Side-chain changes in a minibinder against a DUF370 protein

The starting design is a helical minibinder of 90 residues, modelled against a DUF370 domain-containing protein from Clostridia, where it lies across several strands and the neighboring helices.

Target sequence: MFLHIGGDRVVPVKNIIAILDMETTTISKDTKDFLAIAEEEGFIQTVSSDIPKSFIITETDKKSIIYLSPISSVTLQKRVGYLEDFSKEIKEIKDAKEAKESKG

Starting design: SEEEKERLREEIKRFVDESLERAIKEGKISEEDAEVLREALFEAVDRVSNERLLKFYRALPKEAVKQHGVRLLLFMLRHMLRMIEEEERQ

The two are predicted to dock like this:
């Protein structure tokens, strides 16, 4: 399943970590600092020349990408529906830890 | 510097504790699952040697954590583990 995020860009929903608001009147200092560091590290991709309304944190096996989207976070969240719960990811952490401890 | 890295690690750990405490209170994660994630994050943070990455993890937005806290902590963990693995492969 894919989410259209503007500028003809689509992202697989399974890679989406968070969809966050970026309207200028609500941008906190913390968010500005985060985005500045993310830009310095090369994680930022803009998807159009329009003013961004949201940013989307994505993660794959190979890289992290933060997309700046002209579509509001409310609209994107409605389009995506829901994000998976954490139980599978937590189980993977438990399984990896048990494997290390059983070898000791 | 090594002193700055240690300050960043302590700040990240405090941030992780605060974020998990909030997520537990809001019913988004159980105490058991939160402890699993906490231990994994603390172990990984101590193994990150790159100061720029530590600055990146420290800067995770508080507003995003309020709305997507557990998912952002899972992102942080996966990213740290990938970076640690790449460094240790050298």
């Amino acid at each position: 399943m894919f989410l259209h995020i503007g500028g003809d860009r689509v992202v697989p929903v399974k890679n989406i970590i968070a969809i966050l608001d970026m309207e200028t009147t609500t941008i906190s200092k913390d968010t500005k600092d985060f985005l500045a560091i993310a830009e310095e590290e090369g994680f930022i991709q803009t998807v159009s020349s329009d003013i961004p309304k949201s940013f989307i944190i994505t993660e794959t096996d190979k890289k992290s990408i933060i997309y700046l989207s002209p579509i509001s976070s409310v609209t994107l969240q409605k389009r995506v529906g829901y994000l998976e719960d954490f139980s599978k990811e937590i189980k993977e952490i438990k399984d990896a830890k048990e494997a290390k401890e059983s070898k000791g | 510097s090594e002193e700055e890295k240690e300050r960043l690690r302590e700040e990240i750990k405090r941030f992780v504790d605060e974020s998990l405490e909030r997520a537990i209170k809001e019913g988004k994660i159980s105490e058991e699952d939160a402890e699993v994630l906490r231990e994994a994050l603390f172990e990984a943070v101590d193994r990150v040697s790159n100061e720029r990455l530590l600055k990146f993890y420290r800067a995770l937005p508080k507003e995003a954590v309020k709305q997507h806290g557990v998912r952002l902590l899972l992102f942080m963990l996966r990213h740290m583990l990938r970076m640690i693995e790449e460094e240790e492969r050298q």

The binder's second helix rests against the target's Ile90, Ile93 and Lys94. Its third helix and the following loop cover a hydrophobic patch around the target's Phe34, while its fourth and fifth helices meet the strands. These structures, and every gain, loss or lack of effect described here, come from computation rather than measurement. Each round builds on the best design so far and is compared with it.

The first change, F75Y, is predicted to be neutral and is not kept. Either ring lies against the target's Ile17, Ile57 and Glu59, though tyrosine loses touch with Ser64. The added hydroxyl finds no hydrogen-bond partner on the target, which may be why it offers nothing.

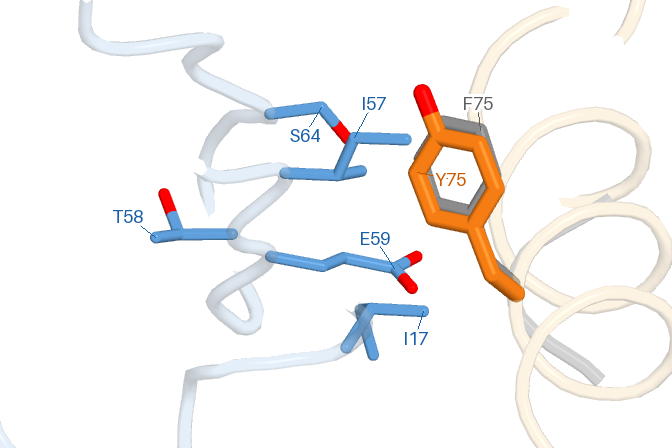
F75Y near target Ile17, Ile57 and Glu59, with the old side chain gray, the new one orange and target residues blue. Only one of the repeated predictions is pictured each time, with dashes for its possible hydrogen bonds; the description keeps to bonds found in a majority of the models.

Next, V70G and R71P together are predicted to diminish binding and are dropped. The binder's Val70 touched the target's Phe86, and its Arg71 hydrogen-bonded to the target backbone at Ile16 and Ile17. The variant cannot be placed reliably, but neither replacement could supply those interactions, and both tend to destabilize helices.

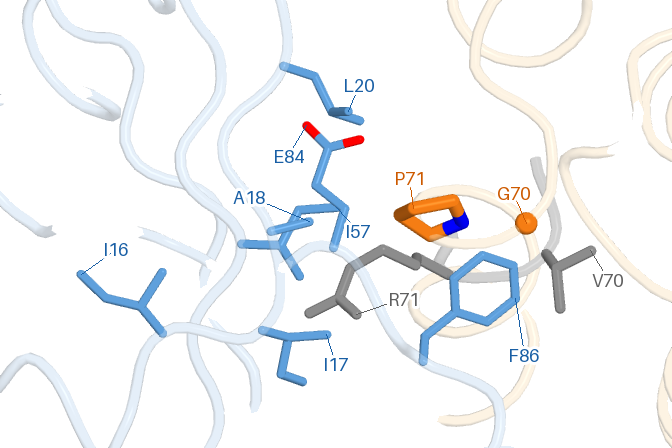
V70G and R71P near target Ile16, Ile17 and Phe86.

P61V is predicted to be harmless, with no gain, so proline stays. Valine gives up the proline's contacts with the target's Thr31 and Phe34. New hydrogen bonds from the binder's Glu63 and Lys66 to the target's Thr31 and Ser28 may compensate.

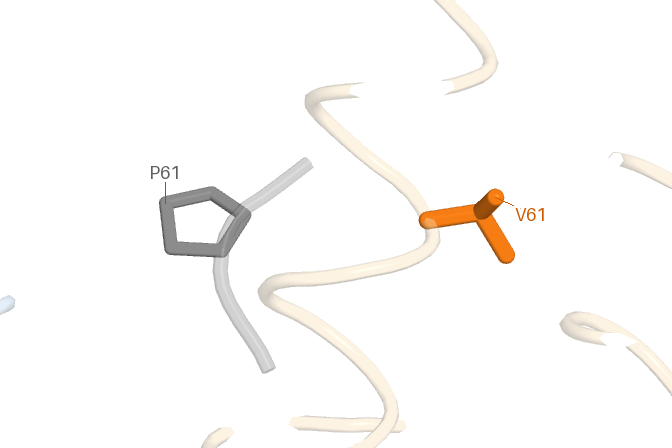
P61V, with the old binder laid onto the new pose.

In round four, A59H is predicted to boost binding and is carried forward. Alanine reached only the target's Phe34, whereas histidine also meets Asp33 and Ile37. A larger, polar ring plausibly suits this stretch of target helix, where acidic and hydrophobic residues sit together.

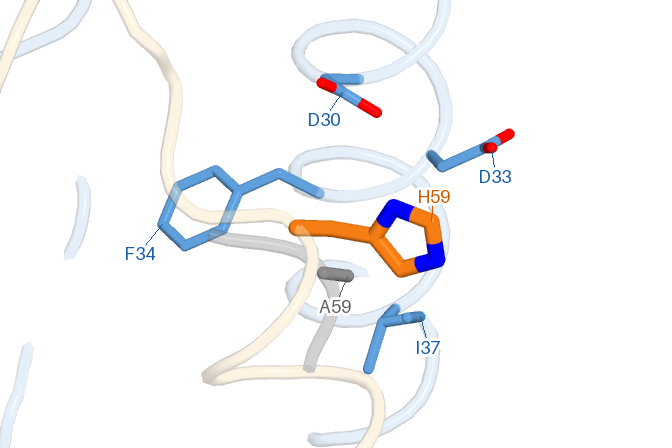
A59H near target Asp30, Asp33, Phe34 and Ile37.

Pairing R52V with R71Y is predicted to be severely deleterious, and neither is kept. The binder's Arg52 formed salt bridges with the target's Glu40 and Glu41, while its Arg71 bonded to the backbone of target Ile16. Losing both polar anchors is a likely cause, although there is no dependable model of this complex.

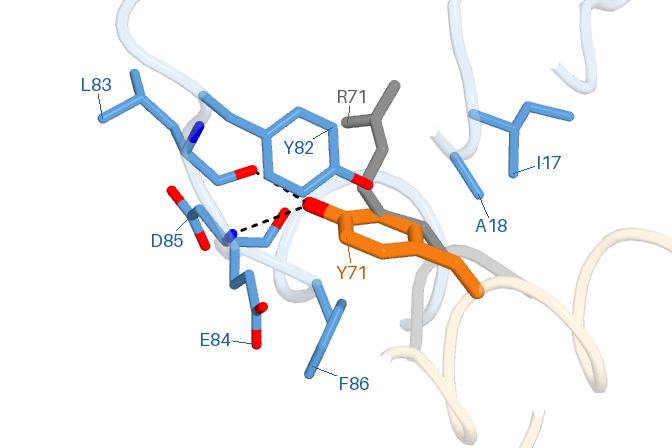
R71Y near target Ile17, Leu83 and Phe86.

H68Y is predicted to be beneficial and joins the best design so far. Tyrosine preserves the histidine's contact with target Ala18 and its hydrogen bond to the Ile19 backbone. It also packs against the target's Ile19, Leu20 and Leu83 and hydrogen-bonds to Gln77, so the longer side chain appears to put both ring and hydroxyl to use.

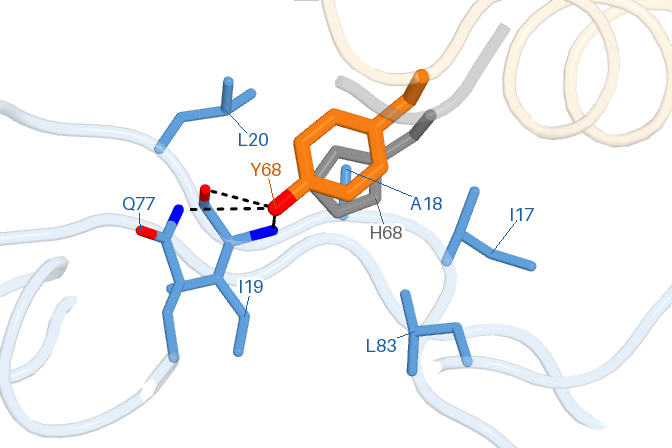
H68Y near target Ala18, Ile19, Leu20, Gln77 and Leu83.

Round seven tries R71Y alone, which is predicted to diminish binding sharply and is discarded. The arginine now bonds to the target backbone at Ile16, Ile17 and Glu84, whereas tyrosine keeps only the contact with target Leu83. A guanidinium group can donate hydrogen bonds to several carbonyls at once, and a single hydroxyl probably cannot stand in for it.

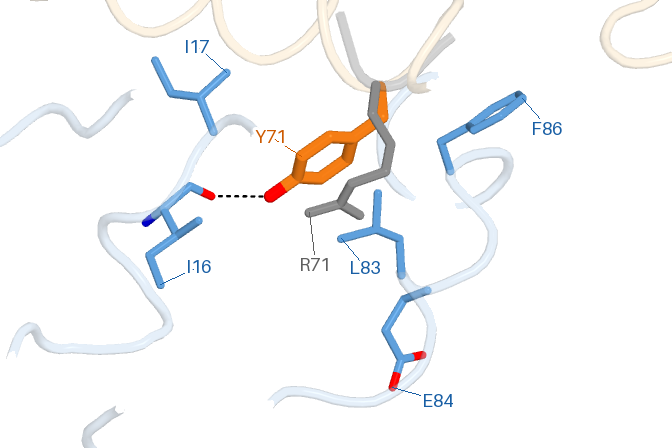
R71Y near target Ile16, Ile17, Leu83 and Glu84.

R71M with R82L is predicted to be very harmful, so both arginines remain. Methionine cannot make the backbone bonds of the binder's Arg71. Nor can leucine reproduce the salt bridge to target Glu59 and hydrogen bond to target Ser64 made by the binder's Arg82. No trustworthy pose emerges, and the cost cannot be divided between the changes.

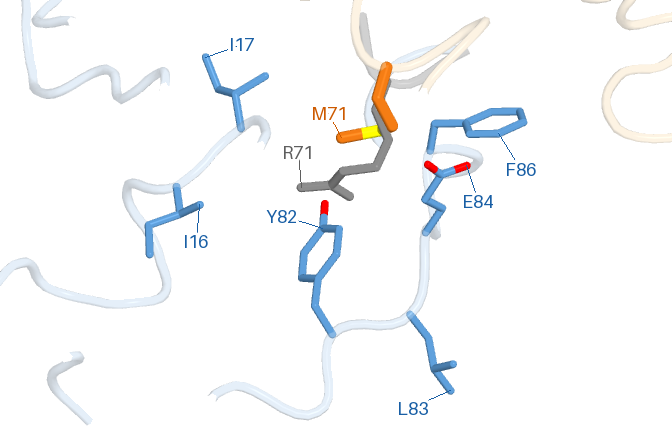
R71M near target Ile16, Ile17 and Glu84.

Together, L60M and I84V are predicted to be helpful, and both are adopted. Methionine lies against the target's Phe34 just as leucine did, and binder position 84 makes no lasting contact with the target in either form. The contacts do not explain the gain, and neither change can be credited alone.

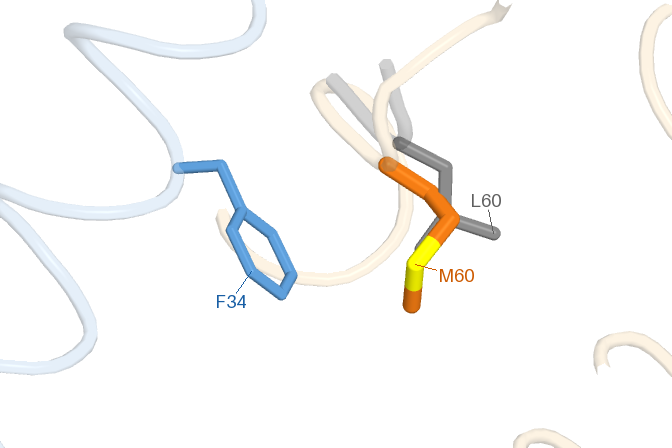
L60M beside target Phe34.

In round ten, R71P by itself is predicted to be strongly deleterious and is set aside. Proline touches the target's Phe86 but loses the arginine's backbone hydrogen bonds and its contact with target Leu83. It may strain the helix too, but the missing bonds are the explanation it shares with tyrosine.

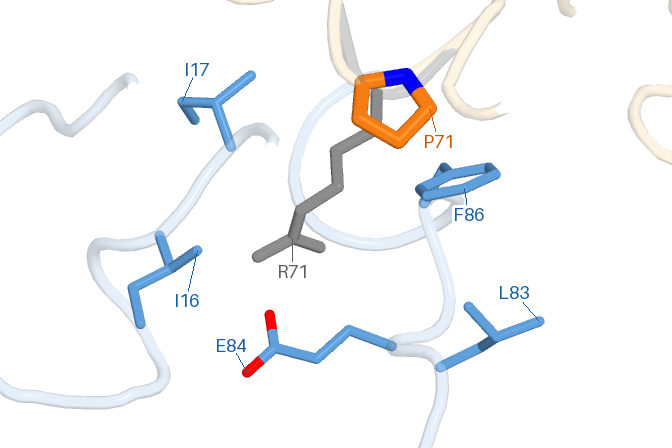
R71P near target Ile16, Ile17, Glu84 and Phe86.

The combination of F56Y and L72V is predicted to boost binding and becomes the best design so far. Tyrosine stays on the target's Phe34, Ile37, Ala38 and Phe43 but loses Ile66. Valine grazes target Ile17 and Ala18, where leucine grazed Ile17 and Ile57. Elsewhere, the binder's Pro61, Arg71 and Arg78 gain packing against the target's Phe55, Ile17 and Glu89, respectively. The benefit may come from this resettling of the interface, with either change or both responsible.

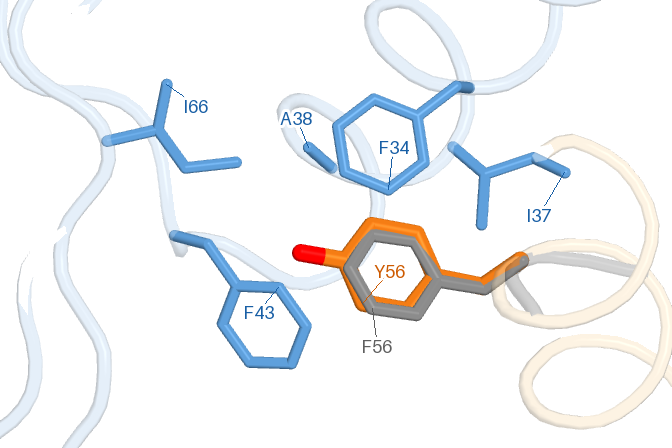
F56Y near target Phe34, Ile37, Ala38 and Phe43.

K28F is predicted to be neutral and is left behind. Both side chains merely brush the target's Phe86, suggesting that this binder loop is poorly placed for aromatic stacking.

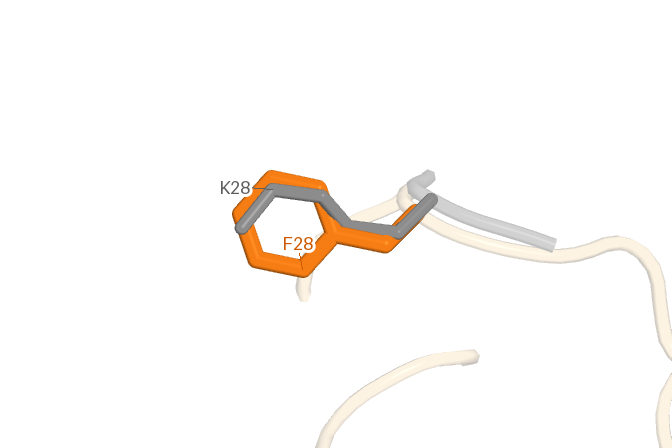
K28F, with no target residue close enough to draw.

A40S with L53V is predicted to diminish binding greatly, and the pair is rejected. Binder position 40 only skims the target, at Ile93 before and also Lys97 afterward. The binder's Leu53 rested on the target's Glu41 and Phe43, which the shorter valine no longer holds. That loss is a plausible cause, though both replacements also favor helices less than the originals.

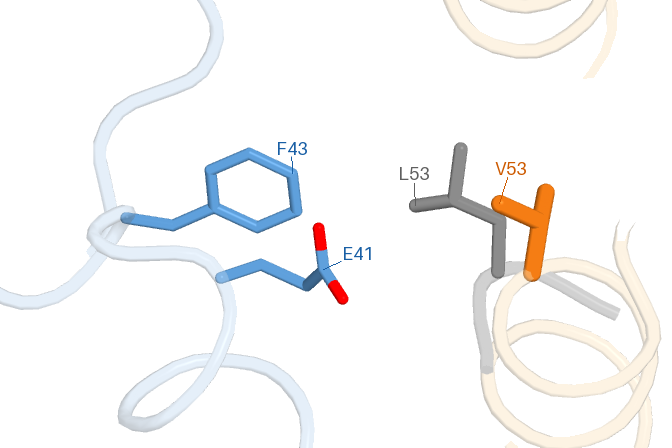
L53V near target Glu41 and Phe43.

Round fourteen brings E39D and F42H, which are predicted to be neutral together and are not retained. Aspartate keeps the glutamate's salt bridge to target Lys97, so charge may matter more than length here. Neither ring at binder position 42 engages the target consistently.

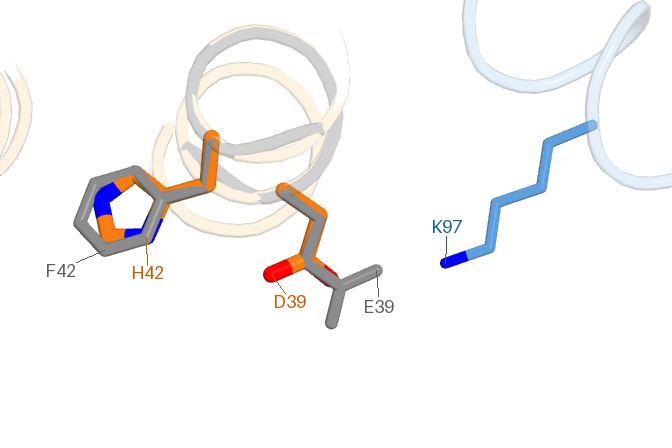
E39D and F42H with target Lys97.

L37Y is predicted to be harmless but no improvement, and leucine stays. Tyrosine settles against the target's Ile90 and Ile93, where leucine only just reached Ile93. Meanwhile the binder's Arg78 loses its packing against target Glu89, perhaps offsetting the added contact.

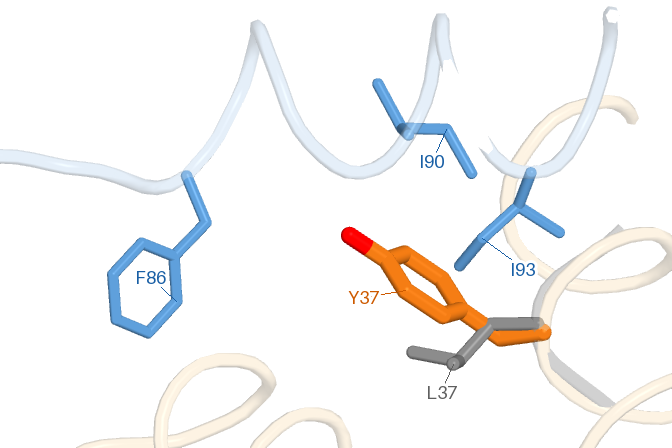
L37Y near target Phe86, Ile90 and Ile93.

The effect of D33E is predicted to be neutral, so it is not taken up. Both acids touch the target's Ile90, but glutamate swaps the salt bridge with target Lys94 for a hydrogen bond to target Ser87, apparently an even trade.

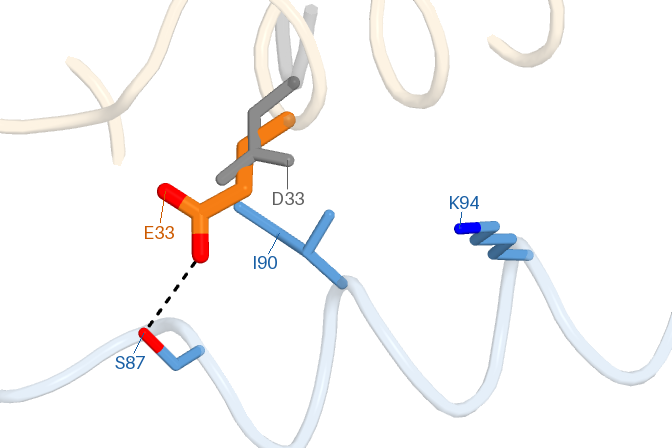
D33E near target Ser87, Ile90 and Lys94.

The best design overall comes from round eleven and carries F56Y, A59H, L60M, H68Y, L72V and I84V. Its interface is modelled with confidence, and it is predicted to bind far better than the starting design.

Final design: SEEEKERLREEIKRFVDESLERAIKEGKISEEDAEVLREALFEAVDRVSNERLLKYYRHMPKEAVKQYGVRVLLFMLRHMLRMVEEEERQ

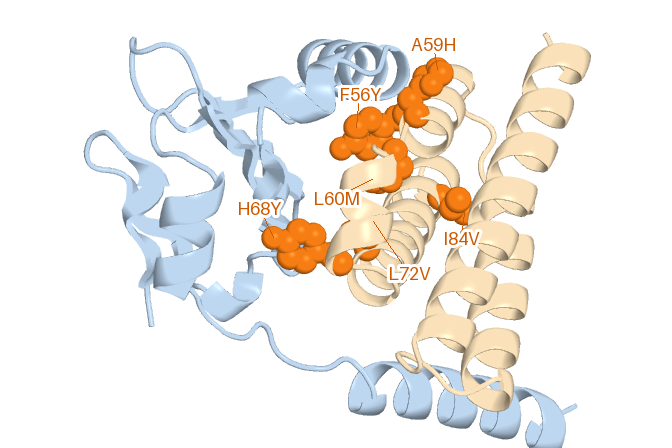
The final complex, with the target pale blue, the binder pale orange and side chains that differ from the start as orange spheres.

The predictions most clearly favor arginine at binder position 71, bonding to the target backbone at Ile16, Ile17 and Glu84. They also favor tyrosine at 68, packed against the strand and reaching target Gln77, and histidine at 59, beside target Asp30, Asp33 and Phe34. The target's patch around Phe34 and Phe43 is well served by an aromatic ring at binder position 56, leucine at 53 and a hydrophobic residue at 60, although that evidence comes from paired changes.

Around this core, the favored design matches charges, with binder Arg52, Arg78 and Arg82 facing target glutamates and the second helix's acids facing target Lys94 and Lys97. Larger rings at binder positions 28 and 37 bring no predicted gain. Above all, the predictions argue against replacing the binder's Arg71, alone or with other changes, and against combining serine at 40 with valine at 53.